# Side-chain swaps in a minibinder against a LOG family protein

An isoleucine near the C terminus of the target, a LOG family protein from Thermoprotei, lies at the center of the starting interface. A 93-residue minibinder pairs with its backbone and packs around its side chain.

Target sequence: MRTIAVAAYSGQPDPRQTDSARMFIEEICRCSNGDLAVAVGGYWGLMRIIVDAALTCGLKVLIYPYAEMEGLHYPEKAVVVKTGLTPEARSIPLVRSSDALVALGGGVGTMIEVMLAYSMGKPVYLLRNGFPSDRLEVLAPYIDERKLAELKIYGDPVALARDVCRLLHTSEFKDAVVIHG

Starting binder: GLFIEKNNDDVENILSPEERKQILEVAKKDPNAIIDIIVHSKGGETRIDIFVGVEDGKSKVDLVLRSKNKKRREALVKVLRPYVKELQKELNQ

A model of the two together, with the target as the first chain:
Amino acid sequence: MRTIAVAAYSGQPDPRQTDSARMFIEEICRCSNGDLAVAVGGYWGLMRIIVDAALTCGLKVLIYPYAEMEGLHYPEKAVVVKTGLTPEARSIPLVRSSDALVALGGGVGTMIEVMLAYSMGKPVYLLRNGFPSDRLEVLAPYIDERKLAELKIYGDPVALARDVCRLLHTSEFKDAVVIHG
Amino acid sequence: GLFIEKNNDDVENILSPEERKQILEVAKKDPNAIIDIIVHSKGGETRIDIFVGVEDGKSKVDLVLRSKNKKRREALVKVLRPYVKELQKELNQ
């Protein structure tokens, strides 16, 4: 089973940002046939919307809260990974345990997770979603000269989800071929 | 979506005319359709995932072909490439 880390805003999203996150989860669920785990850093803000949508469509959900939030109530169907770490430190195992990072948008915490994924050589998919993280587009496709991973930028959450699915299918089966119309 | 699971050893007719018609009908009704096909053959499993989407107001079709058998995979590419192009063309008529 593959795992994607989803980096998302911890505060209150607007309705369009909410709809974009739902569209992403619905599409990733369809194209993965439910054979996917989603890892997130909490169960609040935009992350709550992501967790609820993923559980509704039958995806596996891992939640990596930081130490102070480990005592909150989480959905029974989600697996809560209690690292005992600070917000930034907990992002390391969250990203390291995942096969790719999807940034649906947020602030500095989202940007840190993008940089961690890059530094670990993990594919990064960024949605322009009206957040400070949109600024990372100026660094695409490679954050620095080492070219450890590609930073891919999307305006459409469905297109993003489909590219993630193509990656997951291709890497699982090294003998996969994509045919474009 | 649409899910099809079948036994078939015939590369040239990996998708029957009836299945191709069914796929077209699904794609016309849902411009974001996903069609998932698993084909069991004597040489192993083949998986075909068809992704329909909209880009710049036009239908786009992508097909992911998965097979561990290199010769079967190469033969299927020759069959499926024209099919994918025709499906996309029909969706944009």
């Amino acid at each position: 089973m593959r795992t994607i880390a989803v980096a998302a805003y911890s505060g209150q999203p607007d309705p369009r940002q909410t709809d974009s996150a739902r569209m992403f989860i619905e599409e990733i669920c369809r194209c993965s046939n439910g054979d996917l785990a989603v890892a997130v850093g909490g169960y609040w803000g935009l992350m709550r919307i992501i967790v609820d949508a993923a559980l509704t469509c039958g995806l596996k959900v891992l939640i990596y809260p930081y130490a102070e939030m480990e005592g909150l109530h989480y959905p029974e169907k989600a697996v809560v990974v209690k690292t005992g770490l600070t917000p930034e430190a907990r992002s390391i195992p969250l990203v390291r345990s995942s096969d790719a990072l999807v940034a649906l948008g947020g602030g500095v915490g989202t940007m840190i997770e993008v940089m961690l994924a890059y530094s670990m050589g993990k594919p990064v998919y960024l949605l322009r979603n009206g957040f400070p993280s949109d600024r990372l587009e100026v660094l695409a496709p490679y954050i620095d000269e080492r070219k450890l991973a590609e930073l891919k930028i999307y305006g459409d959450p469905v297109a993003l989800a489909r590219d993630v699915c193509r990656l997951l299918h291709t890497s699982e089966f090294k003998d996969a071929v994509v045919i474009h119309g | 979506g649409l899910f099809i699971e079948k036994n078939n050893d015939d590369v040239e007719n990996i998708l029957s005319p009836e299945e191709r018609k069914q796929i077209l009908e699904v794609a016309k009704k849902d411009p974001n359709a996903i069609i998932d096909i698993i084909v069991h053959s004597k040489g192993g499993e083949t998986r075909i995932d068809i992704f329909v989407g909209v880009e710049d107001g036009k239908s786009k079709v992508d097909l992911v072909l998965r097979s561990k058998n290199k010769k079967r995979r190469e033969a299927l590419v020759k069959v499926l490439r024209p099919y994918v192009k025709e499906l996309q063309k029909e969706l944009n008529q």

That isoleucine is target I179. The binder's fourth strand runs alongside it, with V61, L63 and L65 forming backbone hydrogen bonds to target G181, I179 and V177, respectively. The binder's second helix covers the same stretch.

All structures and binding effects here are computed, and none has been checked by experiment. Each design makes its swaps in the running best, initially the starting binder, and is compared with it.

## 1. N32A and K68L

With N32A and K68L, predicted binding is essentially unchanged. Both sit in binder loops. N32 hydrogen-bonds through its backbone to target R30, whereas A32 does so to target R162 and packs against it. L68 rests on target D175, which K68 only grazes. These contacts bring no net gain, and neither swap is kept.

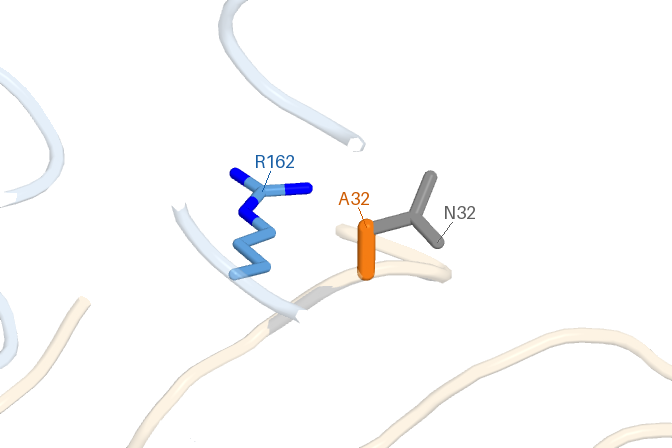
N32A beside target R162, with the old side chain in gray, the new one in orange and the target in blue. Here and below, any dashes link polar atoms that lie close in one sampled model; some don't hold up in repeat predictions, and the text doesn't count them.

## 2. V61N

V61N is predicted to diminish binding sharply. V61 pairs with target G181 at one end of the shared sheet, but the variant has no reliable bound structure. Asparagine is polar and favors strands less than valine does, so it may unsettle this pairing. The swap is dropped.

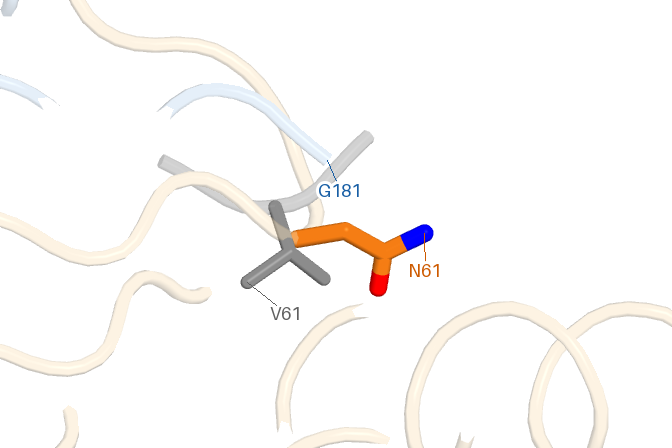
V61N and target G181, with the variant overlaid on the earlier pose.

## 3. D36T and L65I

The design carrying D36T and L65I scores about level with the running best. In the second strand, T36 loses the hydrogen bond from D36 to target N33. In the fourth, I65 preserves the backbone bond to target V177 and adds nothing. The starting binder remains the running best.

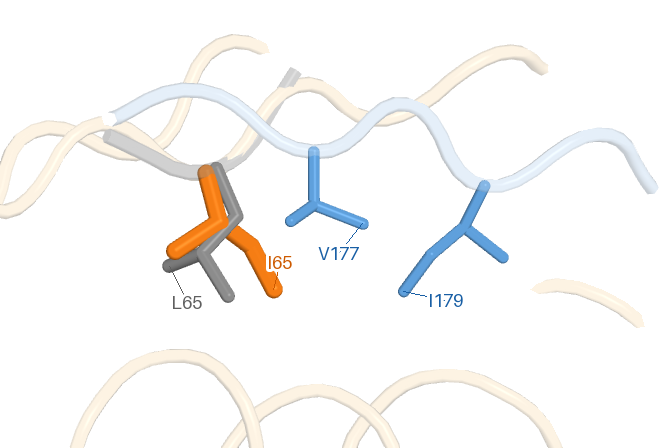
L65I next to target V177 and I179.

## 4. L65F

L65F is predicted to boost binding. F65 keeps the backbone bond to target V177 and also packs against target V177 and I179. The pose shifts, bringing binder V64 onto target V178 and taking binder V77 off target V177. The larger aromatic ring probably covers hydrophobic surface that neither leucine nor isoleucine reaches. This design becomes the running best.

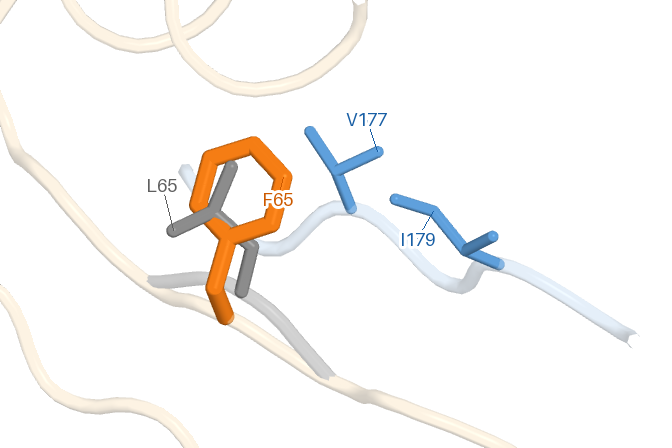
L65F alongside target V177 and I179.

## 5. D49V

The D49V variant is expected to be a much weaker binder. D49, in the third strand, only brushes target H169, yet with valine there the complex cannot be placed with confidence. So marginal a contact does not explain the loss. D49 stays.

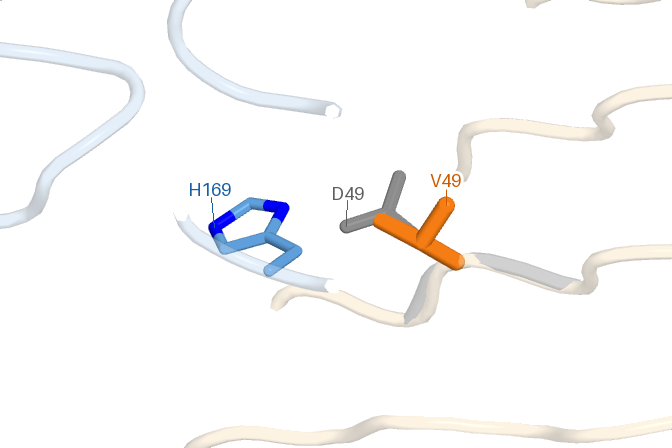
D49V and target H169, with the variant overlaid on the earlier pose.

## 6. L63V

L63V scores below the running best. V63 retains the backbone pairing with target I179 but loses leucine's packing against it, and the pose moves so that binder I34 meets target C31. Valine is one carbon shorter and likely falls short of the isoleucine side chain. Leucine is retained.

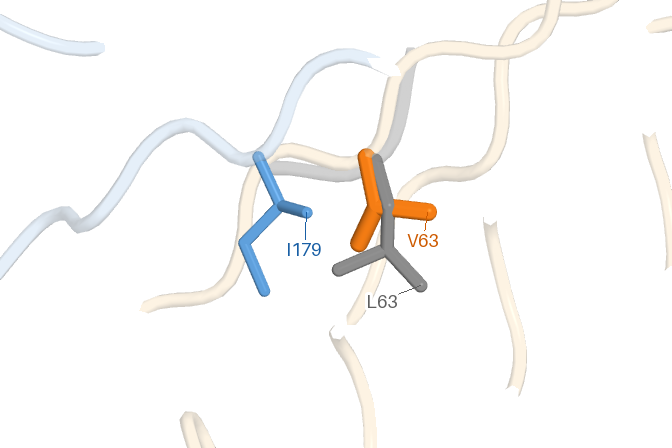
L63V opposite target I179.

## 7. G53D

Replacing third-strand glycine with aspartate, G53D, is predicted to diminish binding. G53 has no lasting contact with the target, while D53 packs on target R162 and forms a salt bridge with it. The contacts alone would suggest a gain, so the cost may lie in fitting a charged side chain into the binder's fold. The swap is not kept.

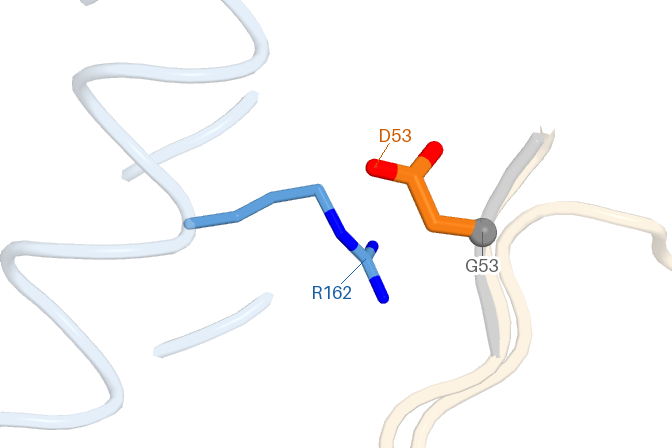
D53, from the G53D swap, near target R162.

## 8. R66M

R66M is expected to make a weaker binder. In the fourth strand, R66 packs on target A176, and M66 covers both that residue and target F173. However, the pose shifts and binder S67 loses its backbone bond to target D175. Extra hydrophobic contact apparently does not make up for the shorter strand pairing or the missing charge. R66 stays.

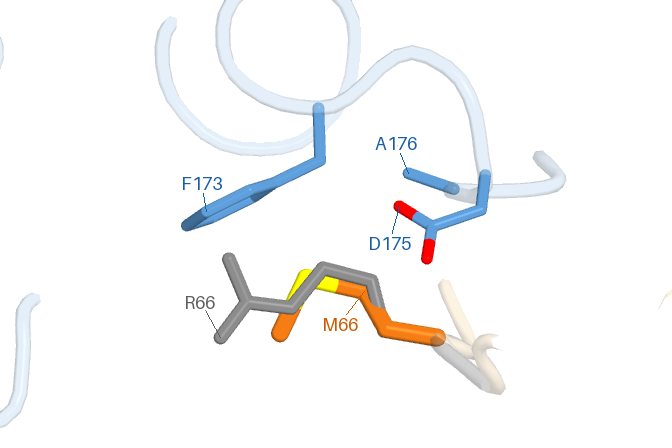
R66M among target F173, D175 and A176.

## 9. F3M and L63A

Together, F3M and L63A score far below the running best, and no dependable pose emerges. F3, in the first strand, has no stable target contact beforehand, whereas L63 packs on target I179. Trimming L63 is a plausible cause, given the valine result, but the effects of the two swaps cannot be separated. Both are discarded.

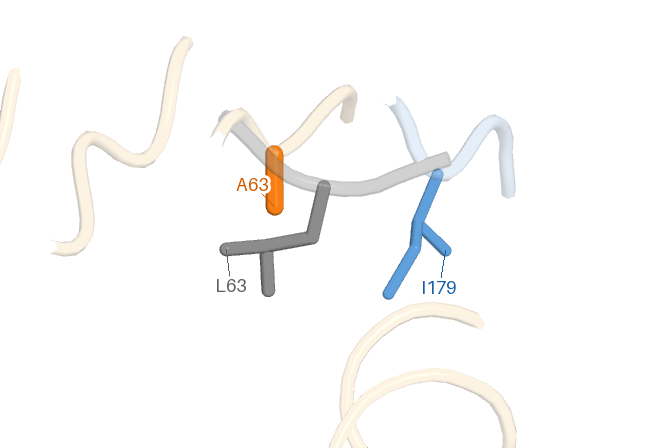
L63A facing target I179.

## 10. D36K

D36K is predicted to boost binding greatly. In the running best, D36 makes no persistent target contact. K36 hydrogen-bonds to target T3 and the backbone of target S97, and packs against both residues and target L62. Lysine seems suited here because its long chain can lie on nonpolar surface while its amine reaches oxygen atoms, a span that aspartate and threonine lack.

The pose also shifts to engage the binder's first strand and N terminus: G1 pairs with the backbone of target V80, and F3 settles on target P93 and S97. D36K joins L65F in the running best.

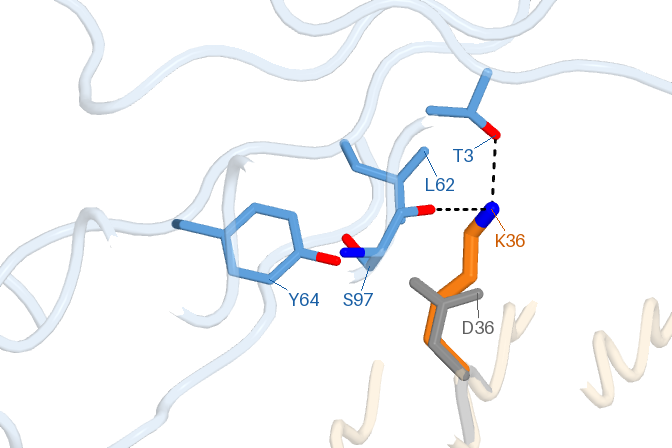
D36K surrounded by target T3, L62, Y64 and S97.

## 11. F3L and F51T

The combination of F3L and F51T is expected to be a far weaker binder. F3 packs on target P93, R96 and S97, and third-strand F51 on target M1, but neither replacement holds a contact. The binder moves toward target L148, losing the bond from its G1 to target V80 and the salt bridge from its E5 to target R96. Smaller side chains probably leave this patch poorly filled, though either swap could be responsible. Neither is carried forward.

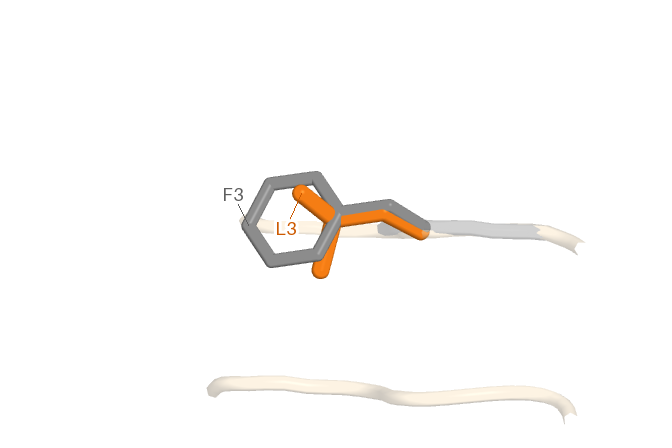
F3L, with no target residue close enough to be drawn.

## 12. F51L and S67F

F51L with S67F scores above the running best. L51 still packs on target M1, while F67, in a loop, gives up the backbone bond from S67 to target D175 and only skims that residue. Elsewhere, binder I34 reaches target M1, and binder R47 hydrogen-bonds to the backbone of target R96 and S98. Binder R66 is also no longer close to the like charge of target R2. These indirect changes may explain the gain, which cannot be assigned to either swap alone. Both enter the running best.

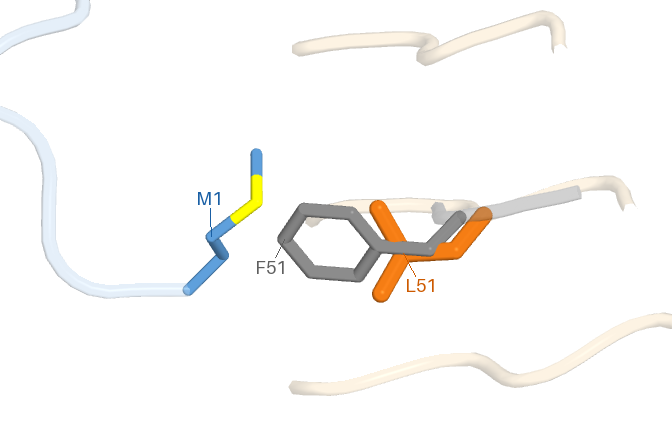
F51L against target M1.

## 13. V61Q

V61Q is predicted to diminish binding severely. V61 pairs with the backbone of target G181, and glutamine, like asparagine earlier, leaves no credible pose. Both results suggest that this strand position needs a nonpolar, strand-favoring residue more than an amide. Valine stays.

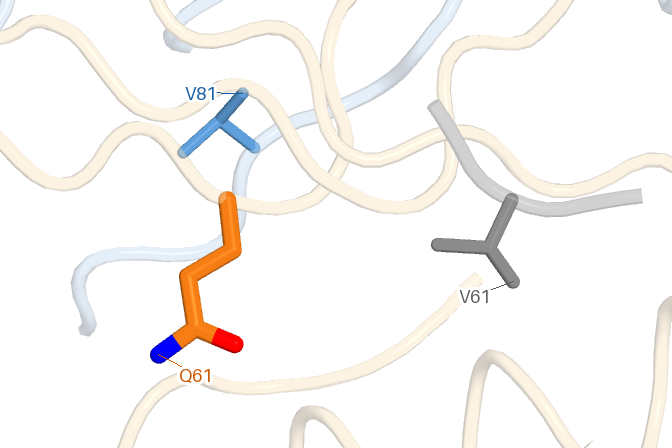
V61Q and target V81, with the variant overlaid on the earlier pose.

## 14. E45D

E45D scores far below the running best. Third-strand E45 lightly touches target R96, and D45 lightly touches target F173 instead. The binder shifts, with its F67 pairing with target D175, its G1 leaving target V80, and its F3 leaving target P93 and R96. Those losses fit the outcome, but the contacts do not show why a shorter acid triggers them. The swap is dropped.

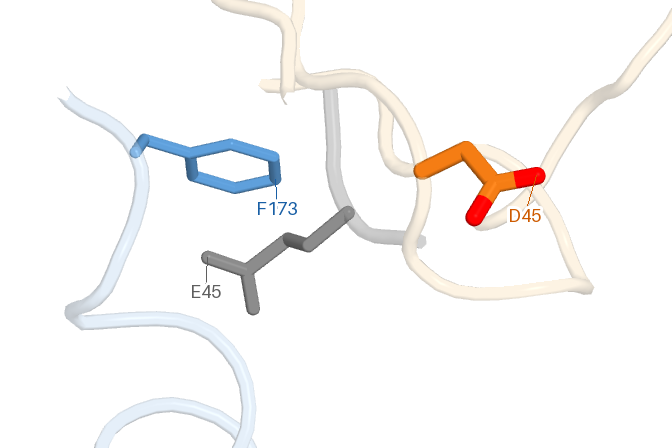
E45D near target F173.

## 15. D49Y and F67M

With D49Y and F67M, the design is expected to be a much weaker binder. D49 now packs on target M1 and hydrogen-bonds to its backbone, and Y49 does neither. M67 restores a backbone bond to target D175, but in the shifted pose binder G1 and F3 again lose their contacts with target V80, P93 and R96. Tyrosine may be too bulky for aspartate's place, although this pair does not isolate it. Neither swap is kept.

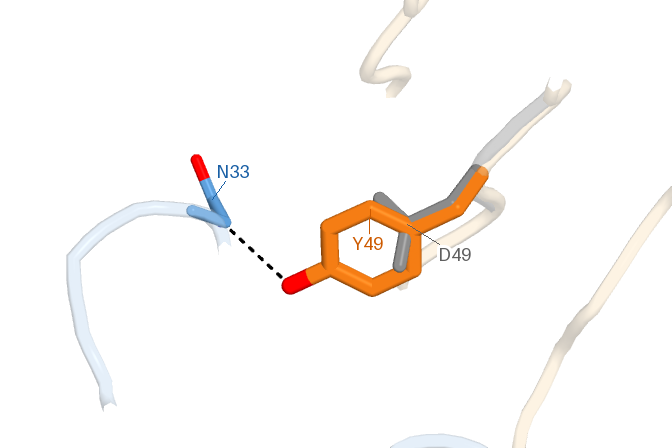
D49Y near target N33.

## The final design

Design 12 is the best overall, carrying D36K, F51L, L65F and S67F. It scores far above the starting binder, and its interface is predicted with confidence.

Final binder: GLFIEKNNDDVENILSPEERKQILEVAKKDPNAIIKIIVHSKGGETRIDILVGVEDGKSKVDLVFRFKNKKRREALVKVLRPYVKELQKELNQ

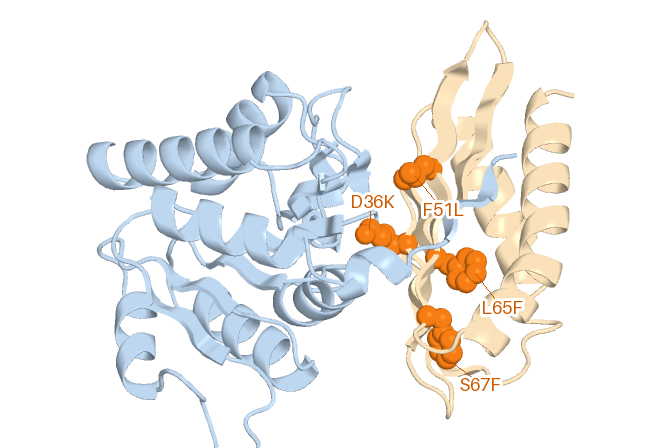
The final complex, with the target in pale blue, the binder in pale orange and the side chains that differ from the start as orange spheres.

## What the target wants

The predictions favor a binder strand paired with target V177 to G181 and backed by hydrophobic side chains. On the binder, that means valine at 61, leucine at 63 and an aromatic ring at 65, with the last two packing on target I179. Binder R66 is preferred to methionine and forms a salt bridge with target D99 in the final model.

They also favor covering a second patch around target M1, T3, L62 and P93 to D99. Binder K36 supplies a long, positively charged side chain there, F3 supplies a ring, and I34 and L51 add nonpolar packing. Binder E5, R47 and D49 provide polar contacts.

The changes to avoid on the binder are amides at 61, shorter side chains at 63, aspartate at 45 or 53, replacement of D49, and shrinking positions 3 and 51 together. An added salt bridge or a regained bond to target D175 does not by itself signal better predicted binding, particularly when the second patch is lost.